Designing a minibinder for a bacterial FMN reductase-like protein

The binder covers a surface made of helices, neighbouring loops and a small piece of strand, where aromatic rings and prolines lie among charged side chains. This surface belongs to the target, a bacterial NADPH-dependent FMN reductase-like domain-containing protein.

Target sequence: MKLMIIWGSTRQERKGGPVAYWVKSVAKRDKRFDKVDFVDLRELNLPFYDEPVDAFSIAKPEDYTSPEGQAWAERVIKSDAVILVTPEYNHGPPAVLKNALDYVGNPWIDKPVGLISYGGRVGGARAIEQLRSITIELGLINVANAIHFVRFSRTFESGEEPSEVSNESLQKMFSEIIRLHTAFSKP

Starting binder, 88 residues: GRDFSNALMKKYYKKLMKKFKKKMKKLGMDDVAKLSAADKDLLVSLFRKSAREFLSDEKNVGESLSEDDIDEIISYFMMLFYQYLNSN

All structures here, and all verdicts on whether binding rises, falls or holds steady, come from computation rather than measurement. Each variant is made from the best design so far and compared with it. Residues belong to the binder unless described as the target's.

1. What does A37→G do in helix 2, where the alanine rests against target Q12? Prediction: Binding is essentially unchanged, and the starting design stays. Glycine only grazes target Q12 and E13, so the lost methyl group seems to contribute little.

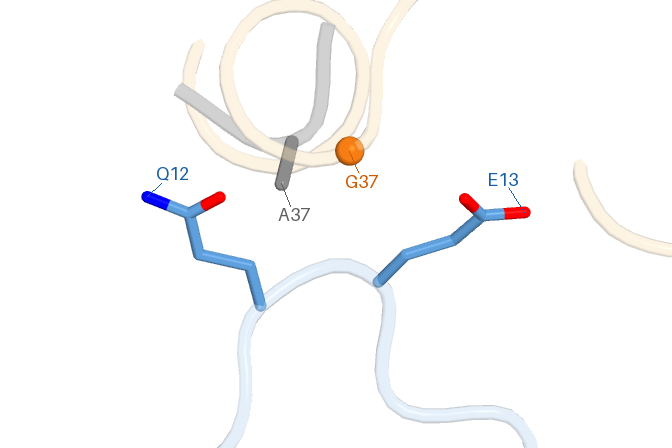
A37→G beside target Q12 and E13, with the old side chain gray, the new one orange and target residues blue. Each close-up shows one of several predicted models, with close polar atoms joined by dashes; the text goes by what most predictions agree on, which may be fewer bonds.

2. How does R48→P + D71→T + E72→D + L80→S fare? In helix 2, R48 hydrogen-bonds to target Y21 and forms a salt bridge with target E43. In helix 3, E72 lies against target R29, while D71 and L80 brush target K28 and G159, respectively. Prediction: The effect is strongly negative, and the variant is dropped. No reliable bound arrangement emerges. Proline may disrupt helix 2 besides removing the arginine's contacts, but its role is not isolated.

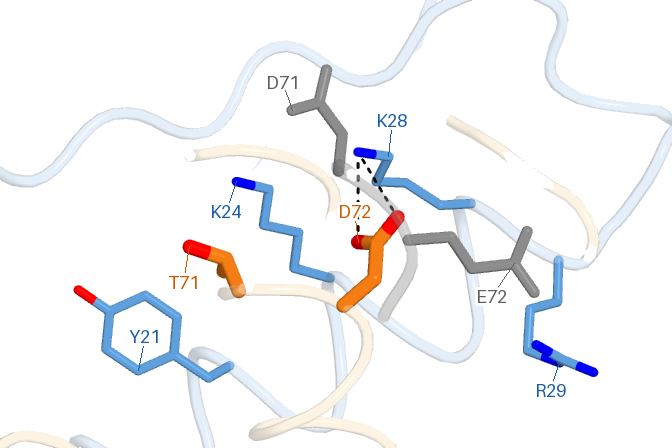
E72→D and D71→T with target Y21, K24, K28 and R29.

3. What follows from N6→H in helix 1, where the asparagine hydrogen-bonds to target R29 and E161? Prediction: The variant is about as likely to bind, by the model, and N6 stays. Histidine makes only faint contact with those two residues, suggesting that the hydrogen bonds add little net stability.

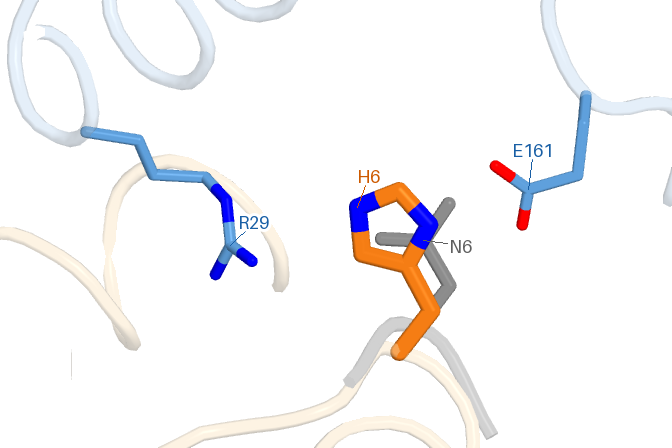
N6→H near target R29 and E161.

4. What happens with D3→S + D71→E + M79→R + L80→S? M79, in helix 3, nestles against target P18, Y21 and W22. Loop residue D3 skims target K31, as D71 does target K28 and L80 target G159. Prediction: The set is expected to destabilize the complex severely and is discarded. The model cannot place the binder with confidence. A charged arginine against nonpolar rings is a plausible cause, though the other replacements may contribute.

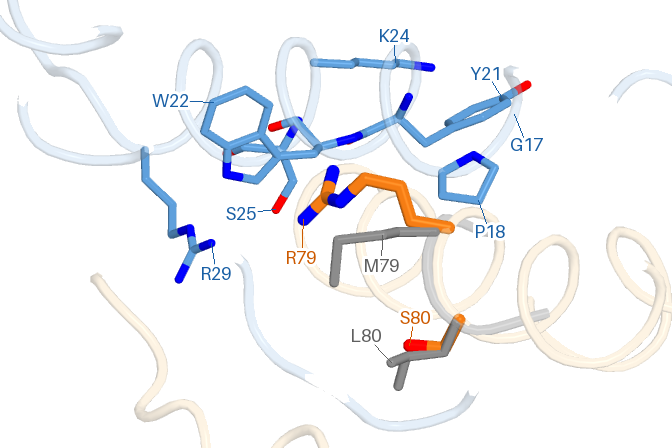
M79→R and L80→S with target residues including P18, Y21 and W22.

5. What is the effect of E63→M + E72→I? E63 sits in a loop with no lasting target contact, and E72 lies against target R29. Prediction: The pair improves modelled binding and is carried forward. I72 packs against target K28 and R29, M9 in helix 1 gains contact with target R29, and M63 finds no steady partner. Isoleucine probably suits the hydrocarbon stems of lysine and arginine, although neither replacement is tested alone.

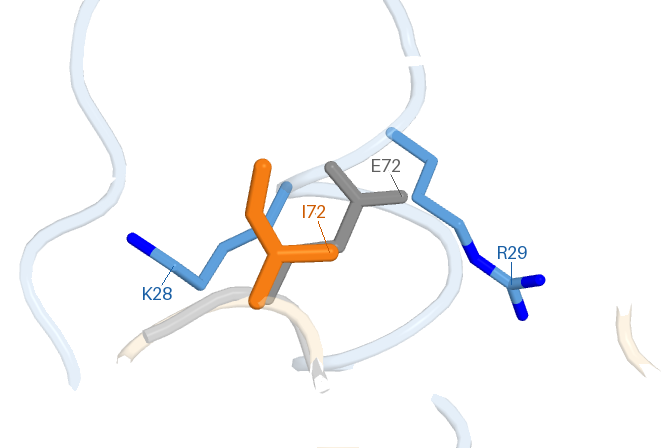
E72→I beside target K28 and R29.

6. How does the design respond to D3→E + M9→L + A37→S + S75→E? Here D3 forms a salt bridge with target K31, M9 meets target R29, and A37 touches target Q12 and E13. S75, in helix 3, sits against target K24 and S25. Prediction: This variant is far less likely to bind, by the model, and is set aside. Its contacts cannot be read reliably. Glutamate may be too large for the serine's space, but the cause could lie among the other replacements.

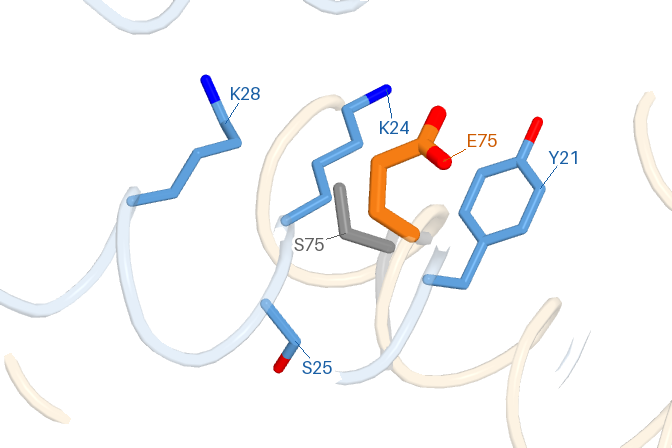
S75→E with target Y21, K24, S25 and K28.

7. What does S75→R do alone, at that same contact with target K24 and S25? Prediction: Computed binding is greatly impaired, so serine stays. No dependable complex forms in the model. Arginine may crowd the target helix and repel its lysines. Since variants with long side chains of either charge fare poorly here, limited room is the simplest shared explanation.

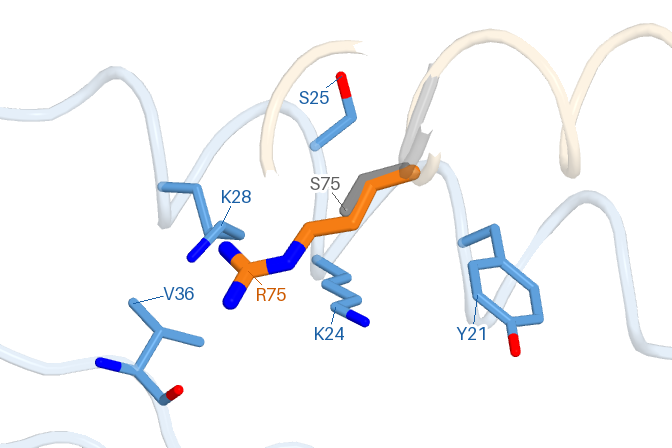
S75→R with target residues including Y21, K24, S25 and K28.

8. What comes of D41→F in helix 2, where the aspartate forms a salt bridge with target R42? Prediction: The modelled complex is sharply destabilized, and D41 is retained. The binder's placement becomes uncertain. Phenylalanine cannot make the salt bridge, and its bulky ring probably fits poorly in this polar neighbourhood.

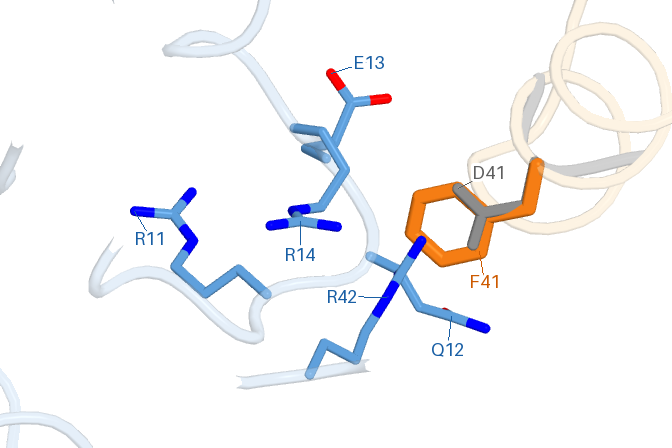
D41→F with target R11, Q12, E13, R14 and R42.

9. What does R52→Q do at a helix 2 position with no persistent target contact? Prediction: The effect is positive, and Q52 joins the best design so far. Glutamine has no steady contact either, but in helix 3, D68 gains a salt bridge with target K28, while D71 gains one with target K24 and packs against target K28. Removing a positive charge may ease the approach to these lysines; local contacts do not explain the result.

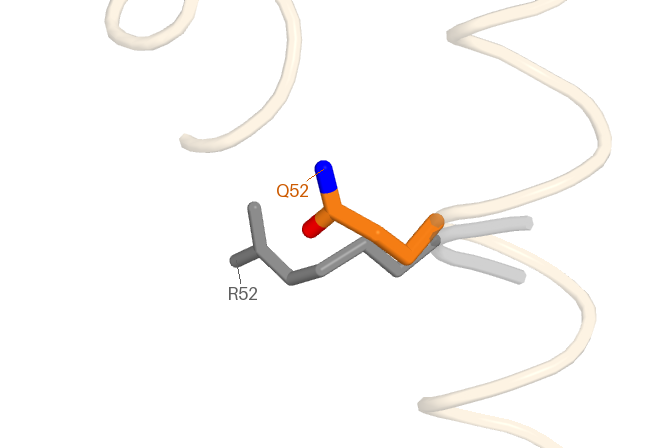
R52→Q, with no target residue near enough to be drawn.

10. How does R2→E + D71→K affect binding? Loop residue R2 grazes target R29, and D71 now forms salt bridges with target K24 and K28. Prediction: Binding becomes much less likely, by the model, and neither replacement is kept. There is no trustworthy bound structure. K71 would face two like charges, which seems a likelier cause than the change to R2's marginal contact.

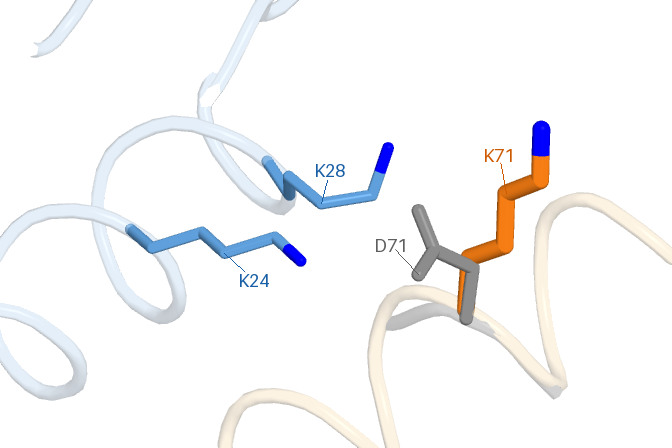
D71→K beside target K24 and K28.

11. What about R2→K + M79→K? R2 lightly touches target R29, while M79 fits against target P18, Y21, W22 and P162. Prediction: A large negative effect leaves the best design so far unchanged. The model settles on no clear binding arrangement. Position 2 keeps its charge, so suspicion falls on K79, whose charged tip would have to shed water to sit among the rings.

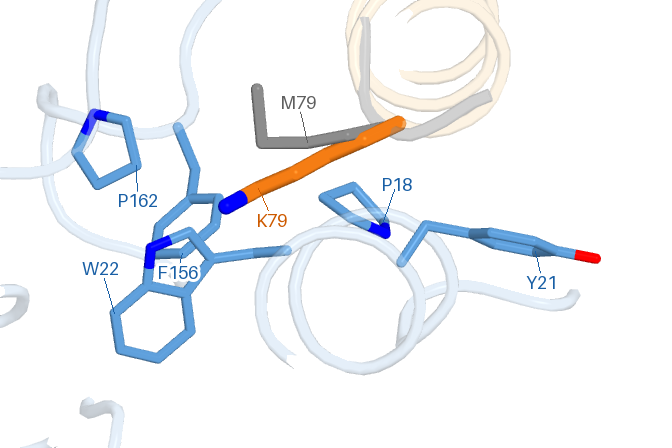
M79→K with target P18, Y21, W22, F156 and P162.

12. What results from A37→G + D39→Q + F77→M + Q83→M? A37 touches target Q12, while D39 in helix 2 and F77 in helix 3 lack steady target contacts. Q83, also in helix 3, lies against target P18 and F156 and hydrogen-bonds to the backbone of target F156 and E160. Prediction: Together they stabilize the modelled complex, and all are carried forward. M83 packs against target P18, F156, G159 and E160; G37 skims target Q12 and E13; Q39 and M77 have no lasting partners. K40 gains packing with target E13 and D41 bonds to that residue's backbone, while K10 loses its bond to the backbone of target G159. Methionine plausibly suits the nonpolar rings better than glutamine, though its share cannot be separated.

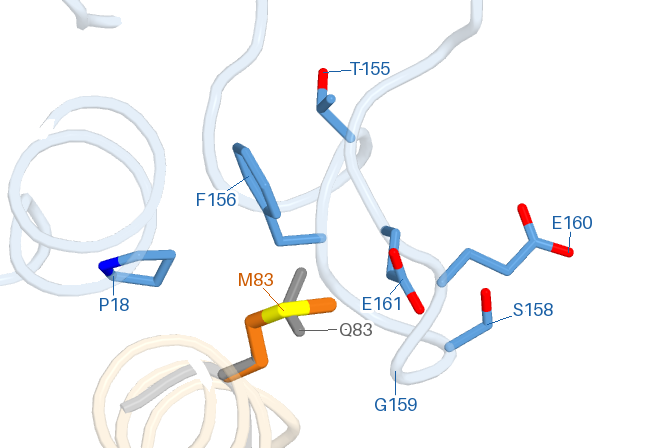
Q83→M with target residues including P18, F156, G159 and E160.

13. What changes with R48→K, given the arginine's hydrogen bond to target Y21 and salt bridge with target E43? Prediction: The effect is roughly neutral, and R48 stays. Lysine only brushes target Y21, and D41 loses its bond to the backbone of target E13. These contacts appear dispensable, at least when position 48 remains positive and compatible with a helix.

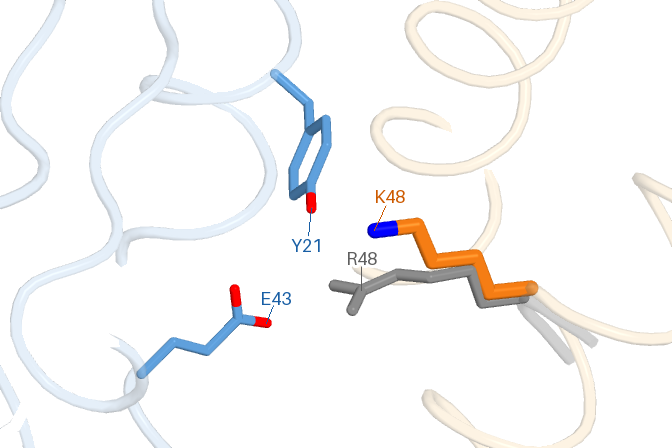
R48→K near target Y21 and E43.

14. Where does D3→W + M9→Q + M78→E + M83→Y lead? D3 now lacks a steady target contact, M9 meets target R29, and M78 in helix 3 leans on target Y21. M83 covers target P18, F156, G159 and E160. Prediction: The combination is expected to impair binding greatly and is dropped. W3 finds no regular partner, Q9 hydrogen-bonds to target R29, and E78 still touches target Y21 while pairing with target K24. Y83 packs against target F156 and G159 and bonds to their backbone, but loses target P18. K40 and D41 lose their respective packing and backbone bond with target E13, and R48 its bridge to target E43. The new polar contacts may fail to repay the loss of methionine packing and a disturbed fit.

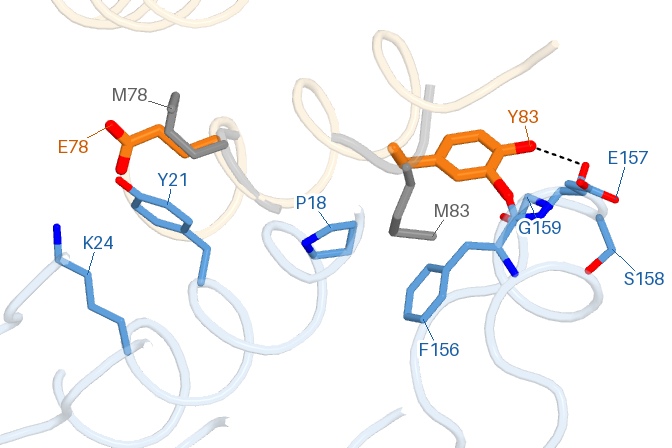
M83→Y and M78→E with target residues including P18, Y21, K24, F156 and G159.

15. How does F4→Q + G37→E + D71→W + M79→I compare? Loop residue F4 grazes target R29, and G37 target Q12 and E13. D71 pairs with target K24 and K28, and M79 contacts target P18, Y21, W22 and E161. Prediction: By the model, the variant is far less likely to bind, and it is not kept. Its position on the target is unresolved. Lost salt bridges at 71 or an awkward fit of branched isoleucine at 79 could be responsible, but neither is isolated.

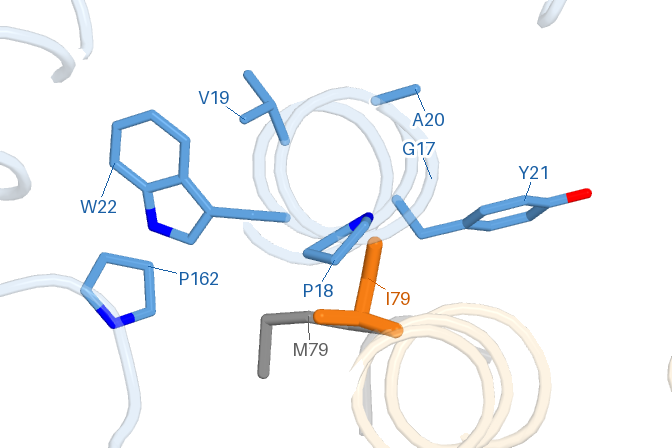
M79→I with target residues including P18, Y21, W22 and P162.

The best design overall is variant 12, which is predicted to bind far better than the start. It carries A37→G + D39→Q + R52→Q + E63→M + E72→I + F77→M + Q83→M, and its interface is modelled with confidence.

Final sequence: GRDFSNALMKKYYKKLMKKFKKKMKKLGMDDVAKLSGAQKDLLVSLFRKSAQEFLSDEKNVGMSLSEDDIDIIISYMMMLFYMYLNSN

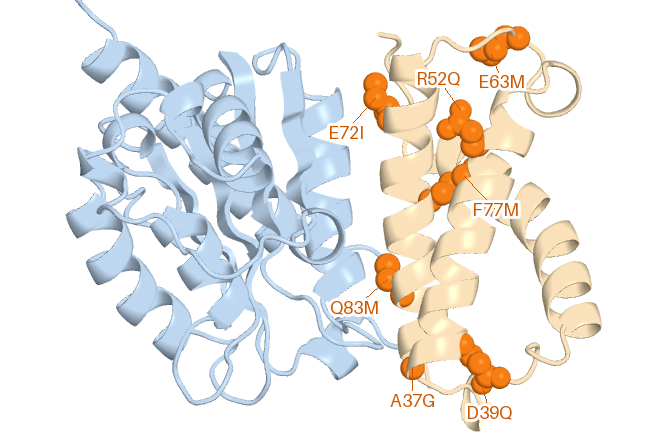
The final complex, with the target pale blue, the binder pale orange and side chains that differ from the start as orange spheres.

The predictions favor an interface carried mainly by helix 3. M78, M79, Y82 and M83 supply largely nonpolar side chains to the patch around target P18, Y21, W22 and F156, though Y82 is never varied. Beside them, the favored design has a small serine at 75, a hydrophobic isoleucine at 72 against target K28 and R29, and acidic residues at 68 and 71 facing the target's lysines. In helix 2, the predictions favor aspartate at 41 opposite target R42, and neutral glutamine over arginine at 52. Positions 6, 37 and 48 tolerate histidine, glycine and lysine, respectively.

The clearest things to avoid, by the model, are arginine at 75 and phenylalanine at 41, each tested alone. Combined replacements also argue, less directly, against positive charge at 79, loss of the acid at 71, glutamate at 75, proline within helix 2, and trading the methionines at 78 and 83 for more polar side chains.